Q: The target is bacterial anthranilate/aminodeoxychorismate synthase component II: MILMIDNYDSFTYNLVDYLGKISSHSIEVYRHDEITLDDIDHKKPDYIVISPGPKRPADAGISKAVIRKFGPTIPLLGVCLGHQAIAEEFGGKIINAKNLMHGKTSLINHKEHPLFKGLSNPFVATRYHSLVVDPSCVPDSLDVIAHSDDDQEIMGLAHREYPIYGVQFHPESICSPEGIPLLKNFLNLSR

The starting binder is: NEREILEYLIKIVREGEEDVIEEIKKLKKKEKSEEIEKKIFEYYILFEKLYGIKFLLYNELEKV

The two are predicted to dock like this:
């Protein structure tokens, strides 16, 4: 079962749609204020995905607590706001991006991390964000695995020990042509 | 005031996003054809335009 934590974000529909196309696992979607840590523990999900969302990681409800409690043992992917919540939970800082992104694509340079297996280097992805992870405050527990070519912002993170991955860009966008392969890699990396 | 106007505009854009998603769901229930797939793609494009506008409005709201 794939558990989706929805940060009140309409793009969650696309993410669920893509995951449904590539996985035989059932997908259960809960808003970030409609599920508890105990509920999740009883459900025993095979994967957790933290959706995009408005505002800051502090506004992402249960998302940071889920990352802390279940990320060490359950494969977890954070998208956009979810990626920022991962960084912040492990001690990183979230700052204003150099450029406000509201639907532009960037070339994403990556470090050949297994999450990007079979993707071009660089690859094209869509960005919707005003905030990024501060490159001067990345915790030692997180590896930076991707950057935007144009403005050199952090676009991907992986925990060094736990099966926790984050991407700042939107793999669920129709303008991110390698989004489905990336989501497949996530599902395969951790099982 | 400015905050109230921005919040109202965000509400309208979010409703538009939901409406577009519902149209996509309806089209996906129809028999597949090149015409239906093209229309679904066009609605996904519209959705992403609305999503971008919503992001611009949230960014302005943070300044208030």
């Amino acid at each position: 079962m794939i558990l989706m934590i929805d940060n009140y974000d309409s793009f969650t529909y696309n993410l669920v749609d893509y995951l449904g196309k590539i996985s035989s696992h059932s997908i259960e979607v809960y808003r970030h204020d409609e599920i508890t840590l105990d509920d999740i523990d009883h459900k025993k999900p095979d994967y957790i995905v933290i959706s995009p969302g408005p505002k800051r990681p502090a506004d992402a409800g249960i998302s940071k607590a889920v990352i802390r409690k279940f990320g060490p043992t359950i494969p977890l992917l954070g998208v956009c706001l979810g990626h920022q919540a991962i960084a912040e939970e492990f001690g990183g800082k979230i700052i204003n991006a150099k450029n406000l992104m509201h639907g532009k694509t960037s070339l994403i340079n990556h470090k050949e991390h297994p999450l990007f297996k079979g993707l071009s280097n660089p690859f094209v992805a869509t960005r919707y964000h005003s905030l990024v992870v501060d490159p001067s405050c990345v915790p030692d527990s997180l590896d930076v695995i991707a950057h935007s070519d144009d403005d050199q912002e952090i676009m991907g993170l992986a925990h060094r020990e736990y099966p926790i991955y984050g991407v700042q860009f939107h793999p669920e966008s129709i303008c991110s042509p390698e989004g489905i392969p990336l989501l497949k890699n996530f599902l395969n990396l951790s099982r | 005031n400015e905050r109230e106007i921005l919040e109202y505009l965000i509400k309208i854009v979010r409703e538009g996003e939901e409406d577009v998603i519902e149209e996509i769901k309806k089209l996906k229930k129809k028999e597949k054809s090149e015409e239906i797939e093209k229309k679904i793609f066009e609605y996904y494009i519209l959705f992403e335009k609305l999503y971008g506008i919503k992001f611009l409005l949230y960014n302005e709201l943070e300044k208030v």

How does it sit?

A: Its first helix lies against target S10 and Y13, while its second runs from target I174 past F11 and Y128 to L100. None of these binders has been made or assayed; structures and binding effects alike are predictions. Each trial alters the template, meaning the best binder so far.

Q: Binder E48 rests against target F11 and hydrogen-bonds to Y128, S173 and the I174 backbone. Can E48V out-bind the template?

A: No, it is predicted to fall far short. Valine keeps the F11 contact and a backbone bond to Y128, but loses the side-chain hydrogen bonds, which probably anchor this helix.

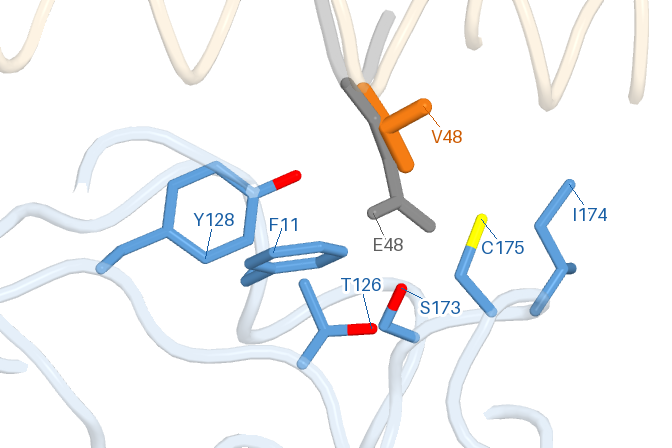
E48V near target F11, Y128 and S173, with the old side chain gray, the new orange and target residues blue. The close-ups each come from a single predicted structure, whose polar contacts are dashed; the text counts only contacts that most of the models share.

Q: Binder Y44 touches target N14 and I174, and binder Y58 meets target P54. Which way does binding move with Y44R plus Y58Q?

A: Upward in the prediction, making this the template. R44 keeps I174 and forms a salt bridge with target D17, though near the positive K21; Q58 only grazes P54. The charge pairing may help, but neither substitution is tried alone.

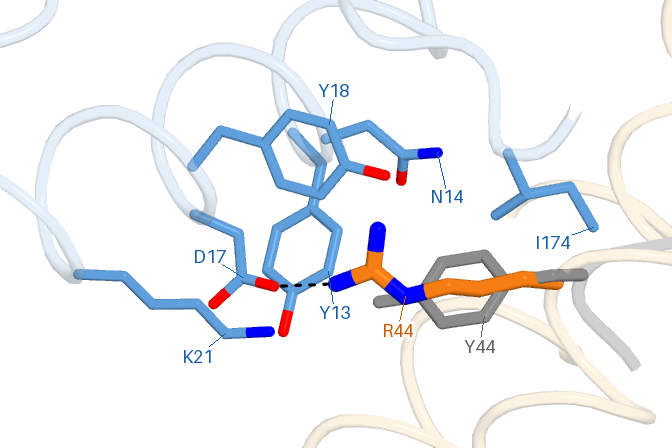
Y44R near target D17, K21 and I174.

Q: Binder F47 lies against target S10 and F11. How does F47T affect recognition?

A: Predicted recognition looks essentially the same, so the template stays. Threonine just brushes F11, suggesting the ring is dispensable.

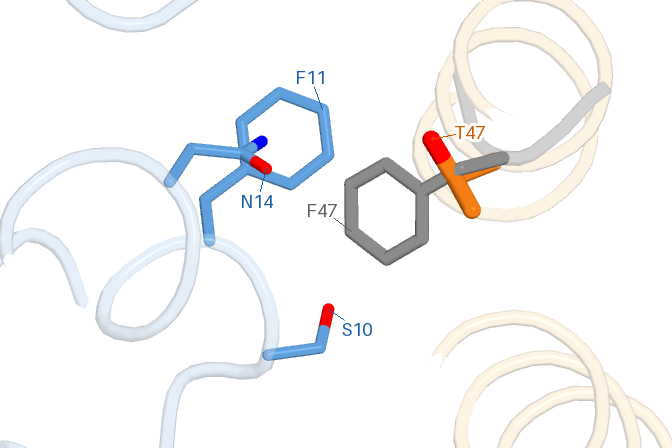
F47T beside target S10, F11 and N14.

Q: Binder I21 touches target S10 and Y13. What should I expect for engagement from I21L, with F47Y and E48Y at the positions facing target F11?

A: Far weaker predicted engagement. The variant has no reliable placement, so its contacts are unknown. Losing the glutamate's bonds is a plausible cause, though the other substitutions may contribute.

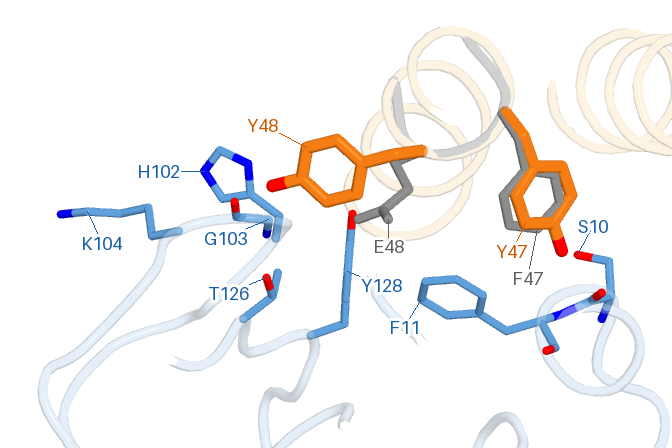
E48Y and F47Y overlaid on the template's pose, near target F11, H102 and Y128.

Q: Binder F55 now contacts target L100, H102, Y128, H129 and S130. Can F55L beat the template?

A: Yes, it is predicted to bind better and becomes the template. Leucine retains L100, Y128 and H129, while binder E48 gains packing against Y128. A smaller hydrophobic group may let the helix settle better.

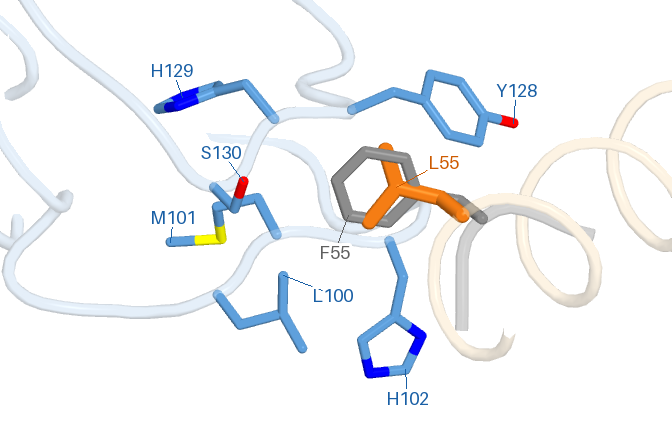
F55L among target L100, H102, Y128 and H129.

Q: What does I21P, at the binder's contact with target S10 and Y13, do to recognition?

A: Modelled recognition suffers. Proline keeps only Y13 and, lacking a backbone amide hydrogen, probably disturbs the first helix.

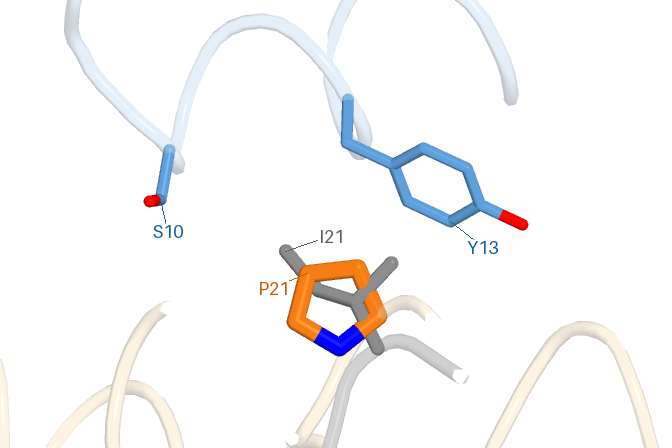
I21P beside target S10 and Y13.

Q: Binder F41 leans on target I174. Predict the consequence of F41Y for engagement.

A: No real change is expected, and the template stands. Tyrosine makes the same contact, its hydroxyl apparently adding nothing.

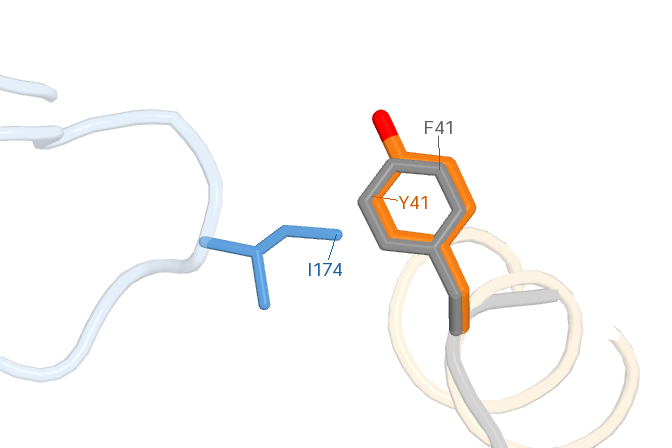
F41Y beside target I174.

Q: Binder E34 has no steady target contact. Where does binding go when E34K accompanies F41Y, next to target I174?

A: Nowhere; the prediction stays flat, and neither is kept. K34 finds no partner and Y41 still meets I174, so the charge at 34 seems unimportant.

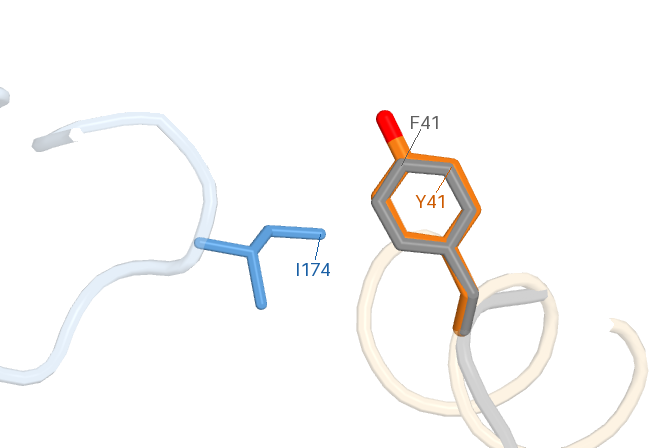
F41Y in the double variant, with target I174.

Q: Binder I45 touches target I174, binder F47 target S10 and F11, and binder N59 target L100. Can I45M, F47M and N59V together out-bind the template?

A: Yes, by prediction, and all are carried forward. Those contacts persist, M45 also reaches target C175, and binder I24 meets target Y13. Binder R44 leaves target D17, now bonding to Y18 and the E172 backbone. Flexible methionines and a nonpolar valine may fit these surfaces better, but the credit cannot be divided.

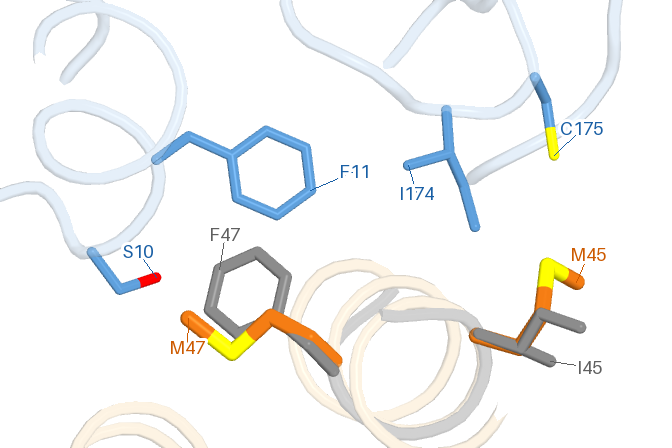
F47M and I45M with target S10, F11, I174 and C175.

Q: Binder R14 has no lasting target contact in this template. How does R14P affect recognition?

A: Predicted recognition suffers. Proline makes no steady contact either, so contacts don't explain it; a weakened helix might.

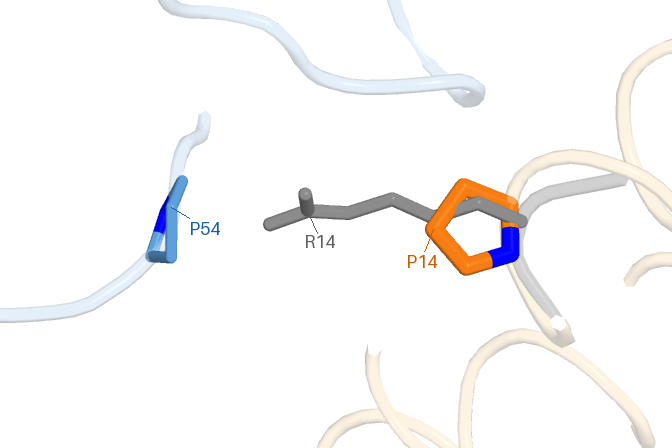
R14P with target P54.

Q: Binder Y51 hydrogen-bonds to target D9 and nestles against F11, Y128 and H170. Binder K54 skims target D9 and S10, and binder E62 pairs with target R56. What follows for engagement from Y51L, K54I and E62G?

A: Much weaker engagement is expected. L51 keeps only F11 and Y128, I54 and G62 make no steady contact, and binder M47 loses its packing. Losing the tyrosine's reach and the salt bridge could both matter.

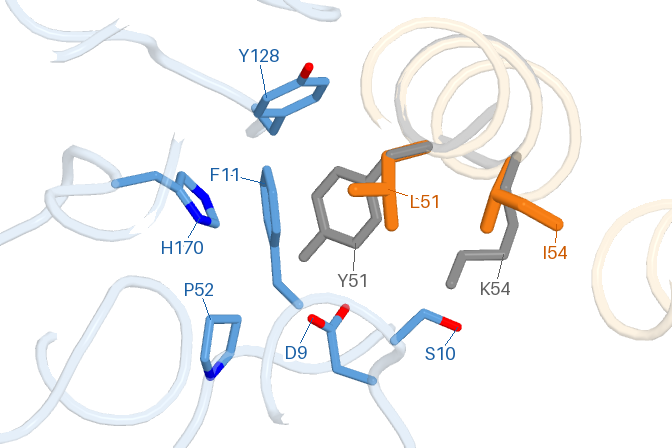
Y51L and K54I near target D9, F11, Y128 and H170.

Q: Binder E17 hydrogen-bonds to target S10, while binder M45 and V59 cover target I174, C175 and L100. Which way does binding move with E17S, M45A and V59S?

A: Sharply downward in the prediction. The shorter side chains hardly reach S10, I174 and L100, and neighbouring packing thins. The cost is plausibly cumulative.

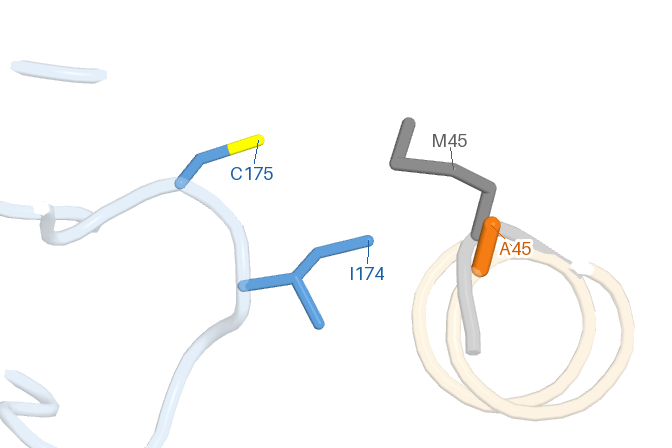
M45A beside target I174 and C175.

Q: Binder R44 holds target Y18, E172 and I174; binder Y51 sits by target D9 and H170; binder E62 pairs with target R56. Can R44K, Y51I and E62Y together beat the template?

A: No, predicted binding falls far short. K44 keeps I174 but shifts to target Y13, N14 and D17, I51 loses D9 and H170, and Y62 scarcely reaches R56. Positions 51 and 62 are again suspects, though neither is isolated.

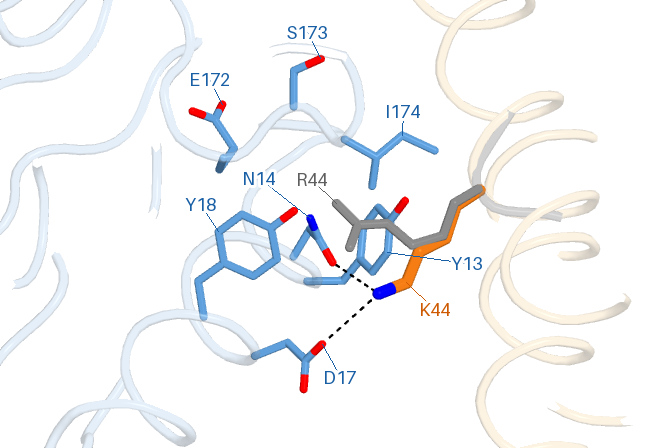
R44K among target N14, D17, Y18 and E172.

Q: Binder R14 lacks a steady partner, F41 meets target I174, and binder E48 bonds to target Y128, S173 and I174. How do R14E, F41Y and E48D affect recognition?

A: Computed recognition is about the same, leaving the template unchanged. Binder E14 stays free and Y41 keeps its contact. D48 loses target F11 and the I174 backbone bond but still bonds to Y128 and S173, suggesting a shorter carboxylate can serve.

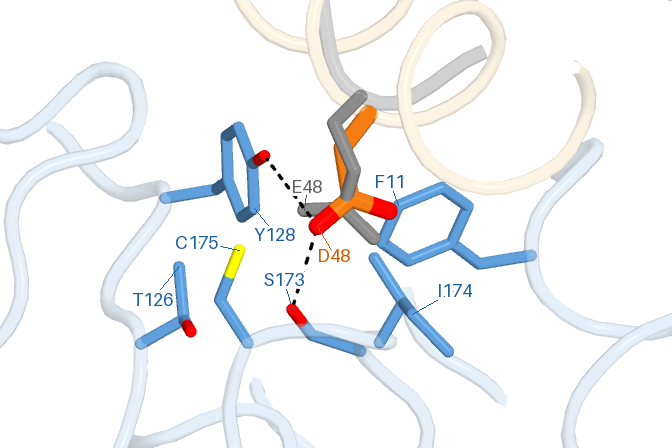
E48D near target Y128, S173 and I174.

Q: Predict engagement with R44A and E62R, which replace the binder's links to target Y18, E172 and R56.

A: Weaker engagement is expected. A44 retains only target I174, and R62 trades the salt bridge for a hydrogen bond to target S130. Either loss could be responsible.

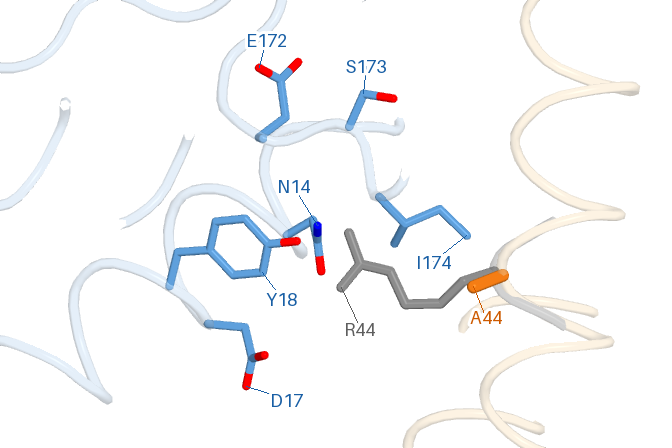
R44A near target Y18, E172 and I174.

Q: Which design is best overall?

A: The one carrying Y44R, I45M, F47M, F55L, Y58Q and N59V, predicted to bind far better than the start, with a confidently modelled interface: NEREILEYLIKIVREGEEDVIEEIKKLKKKEKSEEIEKKIFEYRMLMEKLYGIKLLLQVELEKV

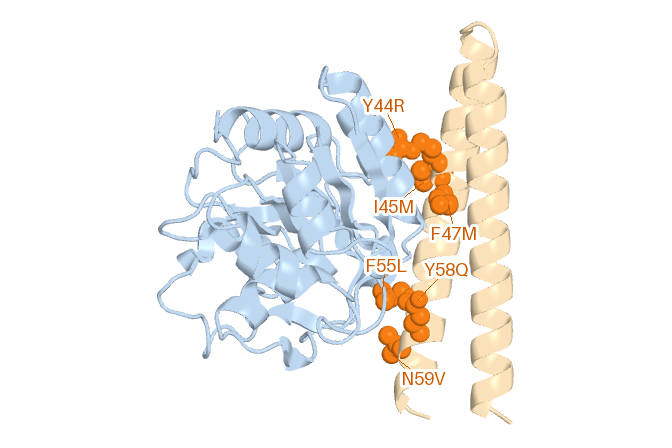
The final complex, with the target pale blue, the binder pale orange and altered side chains as orange spheres.

Q: What does this target want from a binder?

A: The predictions favor a carboxylate at binder position 48 for target Y128 and S173, and leucine over phenylalanine at 55. Judging from combined substitutions, they also favor tyrosine at 51 for target D9 and H170, arginine at 44 for target Y18 and E172, and glutamates at 17 and 62 for target S10 and R56. Methionine at 45 and valine at 59 appear to suit the nonpolar target I174 and L100.

Binder positions 34, 41 and 47 look more forgiving. The predictions argue against proline in the first helix, valine at 48, and shortening several contacting side chains at once.